Shaping a nanobody against a Paenibacillus PemK/MazF toxin

How does a small protein grip a surface where greasy and charged side chains lie side by side? This site on a Paenibacillus type II toxin-antitoxin toxin of the PemK/MazF family mixes helical leucines and isoleucine with acids, bases and a polar loop. Covering hydrocarbon is favorable, but polar groups that lose water need new partners. All structures and binding effects here are model predictions, and experiments might disagree.

The target: MLILPKDIYEVYREYNDDPSEGKRRPNLVIYVDGDDVYCLPITGTSPNKPPRHKDDYWKLEIEGWRDSQLTKRSWLLVNQAKIIDREDIERIHYIGPLQDEDWERLLLKNEEYENFLIELSKNRRVRSNKRSKSQ

The starting nanobody: QVQLVEYGGGSVQAGGYLRLSCVASGSGMIPNLMGWYRQAPGKERELVASILVTGRTNYADSVKGRFTISRDNAKNTVYLQMNSLKPEDTAVYYCAAIPDLSEEPLYWGQGTQVTVSS

The predicted pose of the binder on its target:
Amino acid sequence: MLILPKDIYEVYREYNDDPSEGKRRPNLVIYVDGDDVYCLPITGTSPNKPPRHKDDYWKLEIEGWRDSQLTKRSWLLVNQAKIIDREDIERIHYIGPLQDEDWERLLLKNEEYENFLIELSKNRRVRSNKRSKSQ
Amino acid sequence: QVQLVEYGGGSVQAGGYLRLSCVASGSGMIPNLMGWYRQAPGKERELVASILVTGRTNYADSVKGRFTISRDNAKNTVYLQMNSLKPEDTAVYYCAAIPDLSEEPLYWGQGTQVTVSS
């Protein structure tokens, strides 16, 4: 199956080892490397204003969502790239293409995000060997 | 929610080489940034090299041209090829990952000692 950047697929993913814990959501293909399909999830949940969660800063509205065949206002989760196996995409529905204007906005937002990560990594000098935990 | 384990440290003569690897395990999200930091005795931990999920890299000036960072996203593994090693590269090397936007929690490994003798 030909899988191309800018295409949006509805993707089902199981969480952990429980098949009933998975959910279906649209995912934008951003890059394909052999069997590895790099995707950004799409949500119908608008960002809070003011932002309450760090993810709110990196939601990007898909302005042409109708032309992309999405069913409602939708946002790209720019900070949550995932790799999806090509075989898993074969079990799902093609939705439509992201419009060029939205793709251009994504490229700019992704550059902002990448620059943010690089600057964050440069400013993380510490004197002690501490371990961070996230739960 | 990401755990990191470093491999590949050791002792080598100046001009030699080592390859470090770091395996991330945990949630299904790919860390957007992975990297290597180092800490020499009496010094602050400093960035050595970082790599984004897209392959974009950044290097400290002191290692440019000598070190190469790479990653295998399917295995959640990052590598550091260290060539033309100098005694000033001696340090504990730590793998790090940023799976989300929080400035506070870079996830860190236990560290691996690299010692470069004259």
């Amino acid at each position: 199956m030909l899988i191309l950047p800018k295409d949006i697929y509805e993707v089902y993913r199981e969480y952990n080892d429980d098949p009933s814990e998975g959910k279906r959501r649209p995912n934008l293909v951003i890059y394909v490397d052999g069997d590895d399909v790099y995707c950004l999830p799409i949500t119908g949940t608008s960002p809070n204003k003011p932002p309450r969660h760090k993810d709110d800063y990196w939601k990007l509205e898909i302005e042409g969502w109708r032309d992309s065949q999405l069913t409602k206002r939708s946002w790209l989760l720019v900070n949550q790239a995932k790799i999806i196996d090509r075989e898993d995409i074969e079990r799902i529905h093609y939705i439509g293409p992201l419009q060029d204007e939205d793709w251009e906005r994504l490229l700019l937002k992704n550059e902002e995000y990448e620059n943010f990560l690089i600057e964050l990594s440069k400013n993380r000098r510490v004197r002690s060997n501490k371990r961070s935990k996230s739960q | 929610q990401v755990q990191l384990v470093e491999y590949g440290g050791g002792s080598v003569q100046a001009g030699g080489y080592l390859r470090l690897s770091c395996v991330a395990s945990g949630s299904g999200m790919i860390p957007n940034l992975m990297g290597w930091y180092r800490q020499a005795p009496g010094k602050e931990r400093e960035l050595v090299a970082s790599i984004l999920v897209t392959g974009r890299t950044n290097y400290a000036d002191s290692v440019k041209g000598r070190f190469t960072i790479s990653r295998d996203n399917a295995k959640n593994t990052v590598y550091l090829q260290m060539n033309s090693l100098k005694p000033e590269d001696t340090a504990v090397y730590y793998c790090a990952a940023i799976p989300d936007l929080s400035e506070e929690p870079l996830y860190w490994g236990q560290g691996t000692q690299v010692t470069v003798s004259s």

Numbering is sequential along each chain, and every mutation is in the binder.

Does the N32M variant bind the target more tightly than the starting design does? No, it is predicted to bind less tightly. Asn32 in CDR1 hydrogen-bonds to the target's Tyr113 and Asn79 backbone and rests against Leu117. The methionine variant cannot be placed reliably, but a compact polar side chain may fit here better.

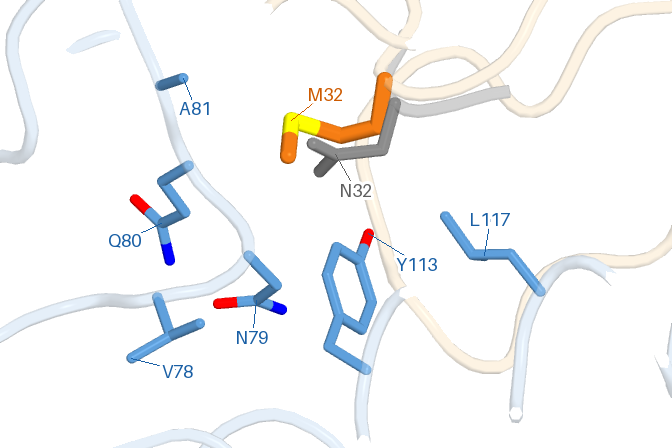
N32M near target Asn79, Tyr113 and Leu117, with the old side chain gray, the new one orange and target residues blue. Throughout, dashed lines are the polar contacts of just the one model drawn; the discussion ignores those that don't recur across predictions.

Does E104F make the binder less effective? Yes, less effective in the prediction. Glu104 in CDR3 only grazes the target's Arg124, and the variant has no dependable pose. Losing an acid near arginines might matter, though so faint a contact explains little.

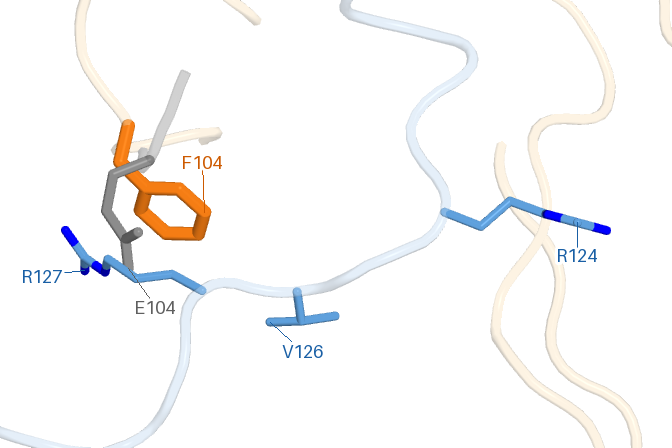
E104F near target Arg124, Val126 and Arg127.

I'm curious whether R56Y leaves the target bound more firmly. No, far less firmly, by prediction. Arg56 in CDR2 forms a salt bridge with the target's Glu114 and a hydrogen bond with Asn115. Tyrosine lacks the positive charge, which may be why no convincing complex emerges.

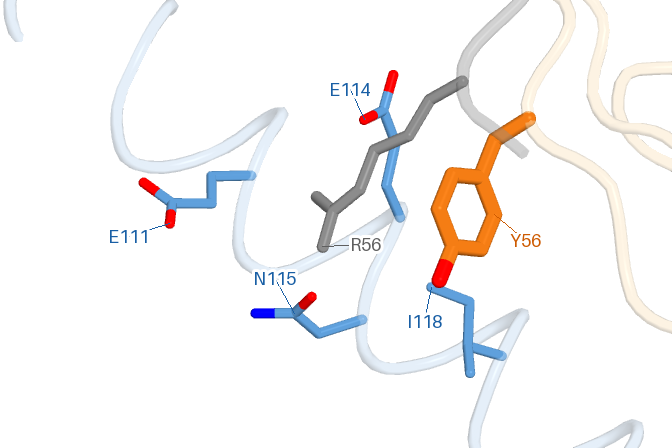
R56Y near target Glu111, Glu114, Asn115 and Ile118.

Can you tell me whether L106F damages the interface? No, it likely benefits predicted binding. Leu106 in CDR3 lies against the target's Arg124, whereas phenylalanine meets Leu120 and Ser121 in a shifted pose. Its broad ring plausibly covers the helix better, even though binder Asn32 gives up its hydrogen bonds. L106F is carried forward.

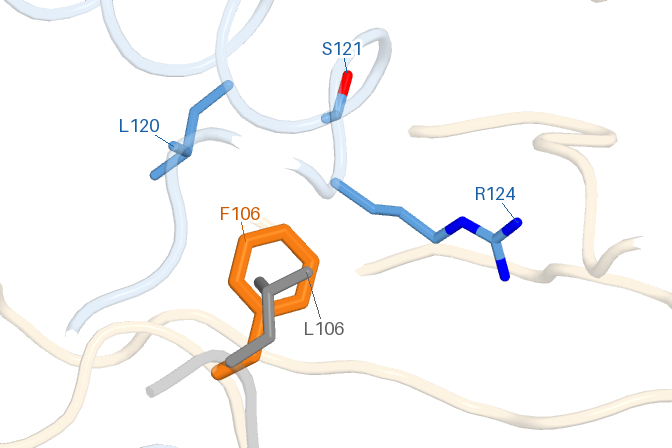
L106F near target Leu120, Ser121 and Arg124.

Is T54S worth synthesizing for tighter binding? Yes, the prediction says it likely is. Both hydroxyls at this CDR2 position hydrogen-bond to the target's Glu114. Shedding a methyl may let the binder settle: its Leu33 gains contact with target Ile118, Leu101 with Gln80, and Ser102 with Asp55, although Asn73 loses a hydrogen bond to Tyr38. T54S joins the running best.

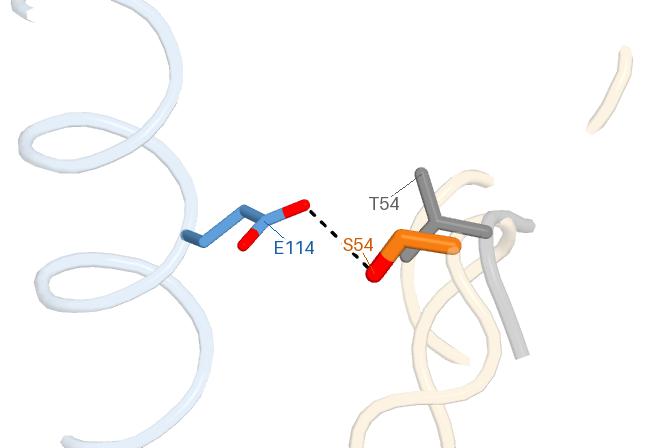
T54S beside target Glu114.

Does the D100S variant bind more tightly than the running best does? No, its computed binding is weaker. Asp100 in CDR3 touches the target's Gln80 and hydrogen-bonds through its backbone to Asn79. With serine, the pose moves and neither contact persists, suggesting that the loop sits differently.

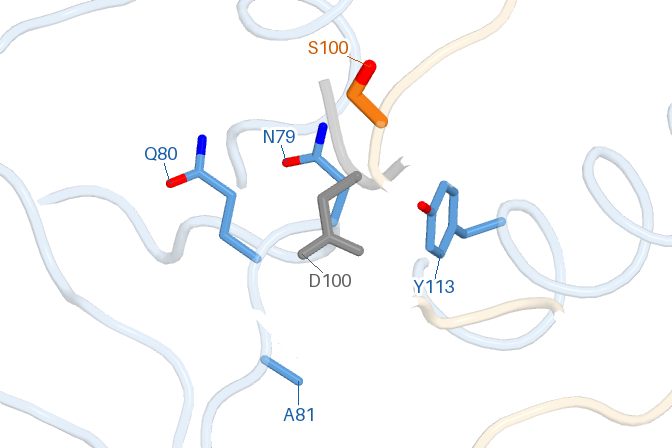
D100S near target Asn79, Gln80, Ala81 and Tyr113.

Does I98A render the binder less effective? No, it is predicted to be about equally effective, and is not adopted. Ile98 in CDR3 lies against the target's Leu117, Leu120 and Ser121, while alanine makes no lasting contact. The pose shifts, and a new hydrogen bond from binder Ser50 to target Ser121 may partly compensate.

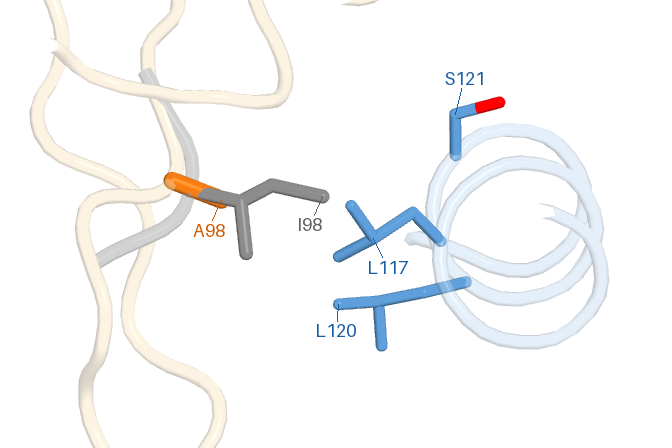
I98A near target Leu117, Leu120 and Ser121.

Would R56T leave the target held more firmly? No, less firmly in the model. The pose changes, and the binder's links from position 56 to target Glu114 and Asn115 disappear. Threonine is polar, but presumably too short and lacking the charge to replace arginine.

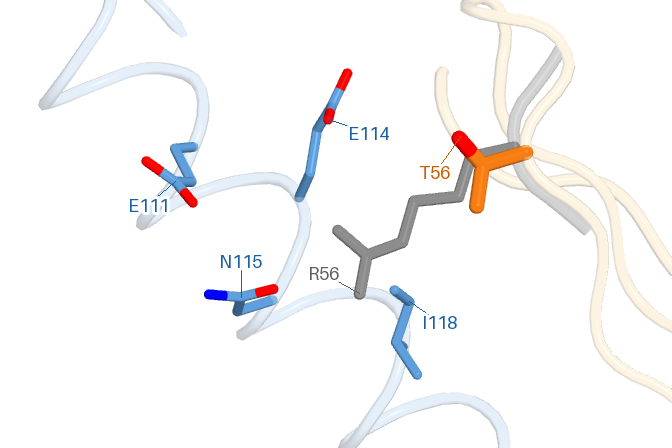
R56T near target Glu111, Glu114, Asn115 and Ile118.

Does N32I damage the interface? Yes, predicted binding suffers greatly. Isoleucine touches the target's Tyr113 and Leu117 just as asparagine does, and Asn32's original hydrogen bonds are already absent. The branched, greasy shape may instead unsettle the fit, since the pose moves and binder Ser102 loses its hydrogen bonds to target Asp55.

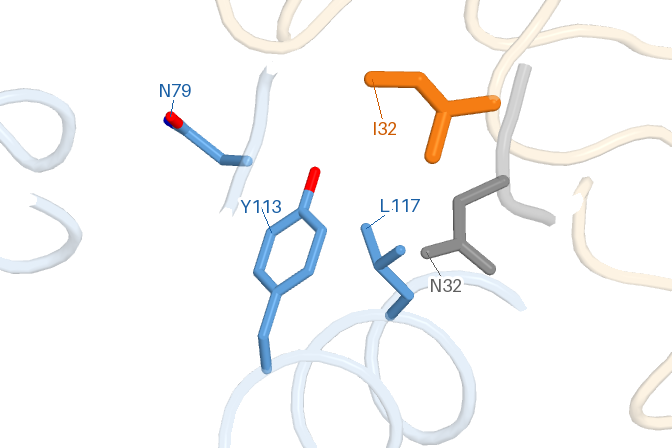
N32I near target Asn79, Tyr113 and Leu117.

Is D100G worth making for a tighter grip? Probably not, as modelled binding looks unchanged. Glycine gives up contact with the target's Gln80 but retains the backbone hydrogen bond to Asn79. Backbone placement seems to matter more here than the acid, and the running best stands.

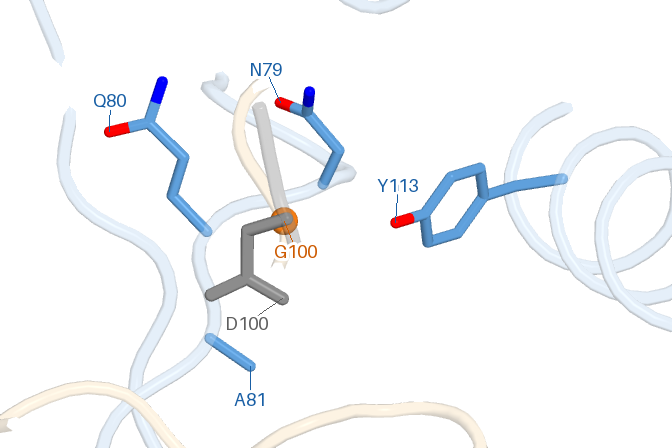
D100G near target Asn79, Gln80, Ala81 and Tyr113.

Does the S50Y+Y107F variant bind more tightly than the running best? No, far less tightly, according to the prediction. Ser50 in CDR2 skims the target's Ile118 and Ser121, and Tyr107 in CDR3 touches Ser132. The variant finds no credible placement. A large ring at 50 could crowd the helix, but either mutation might be responsible.

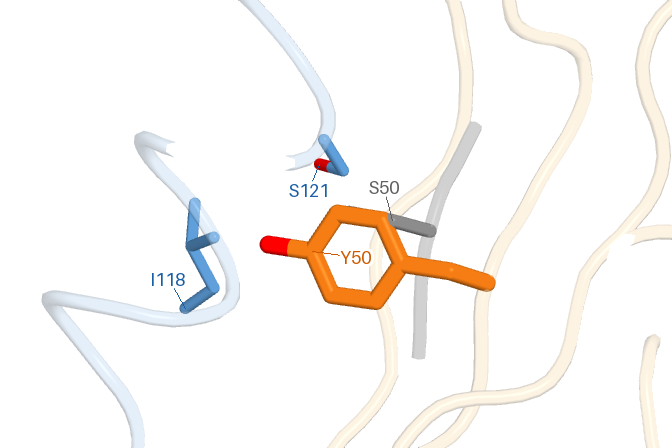
S50Y near target Ile118 and Ser121.

Does M29Y make the binder less effective? No, it is expected to be about as effective, and is not kept. Met29 in CDR1 leans on the target's Lys82, while tyrosine finds no stable partner. Some CDR3 contacts also go, so the contacts don't explain the even result.

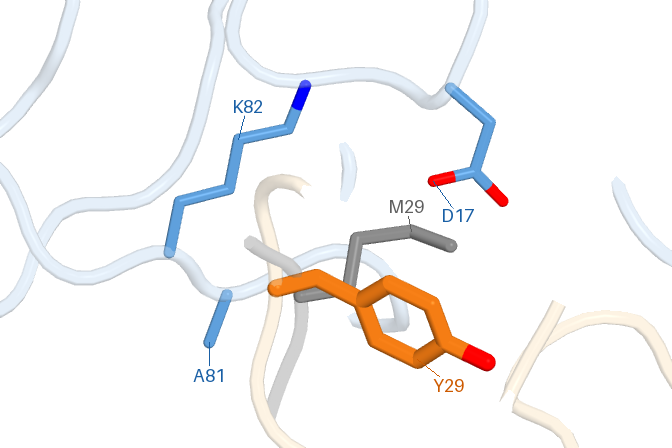
M29Y near target Asp17, Ala81 and Lys82.

I wonder whether R56I leaves the target bound more firmly. No, the predicted hold is much weaker. In an altered pose, isoleucine just brushes the target's Glu114 and Ile118. Hydrocarbon offers neither a salt bridge nor a hydrogen bond, probably leaving the acid poorly matched.

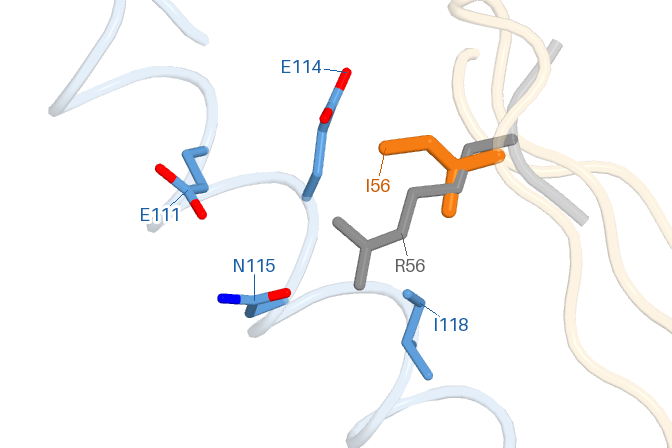
R56I near target Glu111, Glu114, Asn115 and Ile118.

Could you tell me whether I98A+D100S harms the interface? No, the pair is predicted to benefit binding. Ala98 trades isoleucine's helix contacts for a faint touch on the target's Leu120. Ser100 loses contact with target Gln80, but this time keeps the backbone hydrogen bond to Asn79 as the pose shifts. Neither mutation helps alone, so perhaps the room freed at 98 lets the serine-bearing loop seat itself. Both are carried forward.

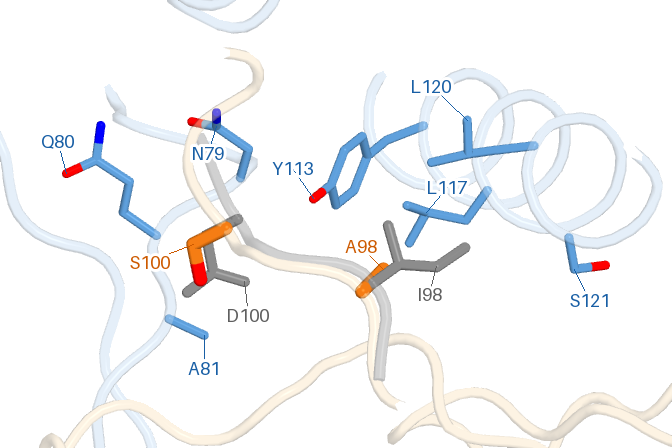
I98A+D100S near target Asn79, Gln80, Leu117, Leu120 and Ser121.

Is S102R+P105I worth synthesizing for tighter binding? No, it is predicted to bind worse. In CDR3, Arg102 replaces serine's hydrogen bonds to the target's Asp55 with a salt bridge, and Ile105 reaches Ser128 and Asn129 where proline has no regular partner. Yet the pose moves, and binder Ser100 lets go of target Asn79. The new contacts may cost the loop its shape, though neither mutation can be singled out.

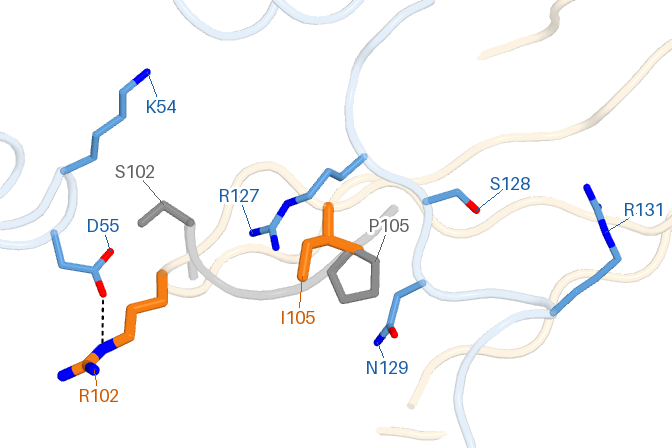
S102R+P105I near target Lys54, Asp55, Ser128 and Asn129.

Does the L52A variant bind more tightly than the running best? No, its computed binding is far weaker. Leu52 in CDR2 nestles among the target's Glu114, Leu117 and Ile118. Alanine yields no trustworthy pose, probably because a methyl cannot cover this largely hydrophobic patch.

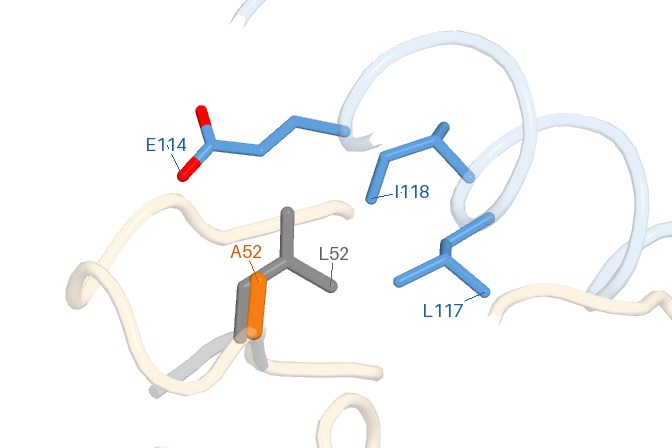
L52A, laid onto the earlier design's pose, near target Glu114, Leu117 and Ile118.

Does R56I+L101I render the binder less effective? Yes, less effective by prediction. Ile56 again forfeits the polar links to the target's Glu114 and Asn115, while CDR3 position 101 moves its contact from target Gln80 to Asp55. Losing arginine is a plausible cause, but L101I is never tested alone.

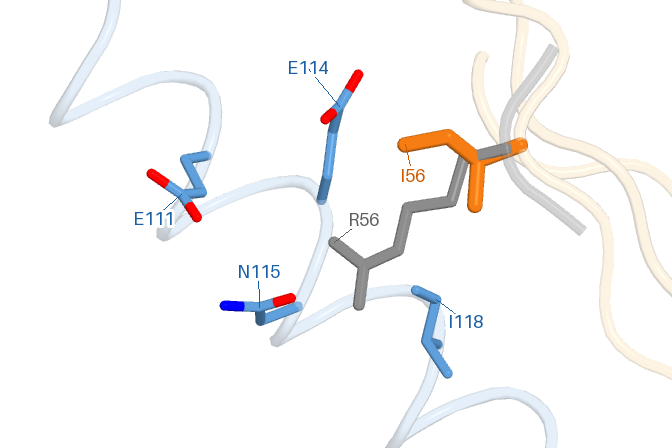
R56I near target Glu111, Glu114, Asn115 and Ile118.

The best design overall carries T54S+I98A+D100S+L106F. It is predicted to bind far better than the start, with moderate confidence in its interface.

Its sequence: QVQLVEYGGGSVQAGGYLRLSCVASGSGMIPNLMGWYRQAPGKERELVASILVSGRTNYADSVKGRFTISRDNAKNTVYLQMNSLKPEDTAVYYCAAAPSLSEEPFYWGQGTQVTVSS

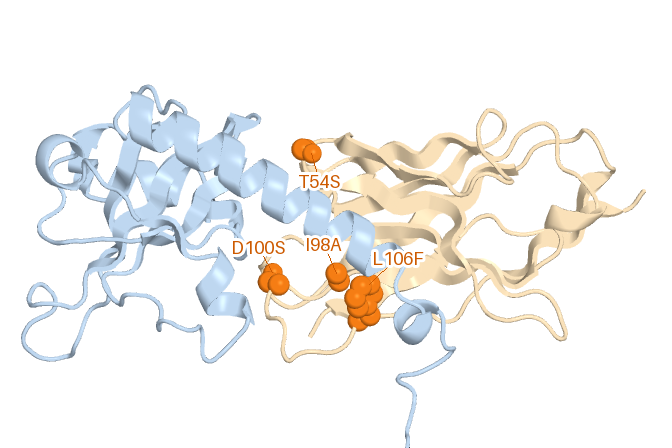
The final complex, with the target pale blue, the binder pale orange and side chains differing from the start as orange spheres.

So what does this target want? The predictions favor a binder that covers the helix around target Leu117, Ile118 and Leu120 while satisfying nearby Glu114. That means a substantial hydrophobic side chain like leucine at binder position 52, phenylalanine at 106, a small hydroxyl at 54, and arginine's reach and charge at 56. In CDR3, they favor alanine at 98 together with serine at 100, in a loop that hydrogen-bonds to target Asn79 and, through Ser102, to Asp55. They argue against greasy replacements for binder Asn32, uncharged ones for Arg56, phenylalanine at 104, trimming Leu52, and introducing Ser100 without Ala98.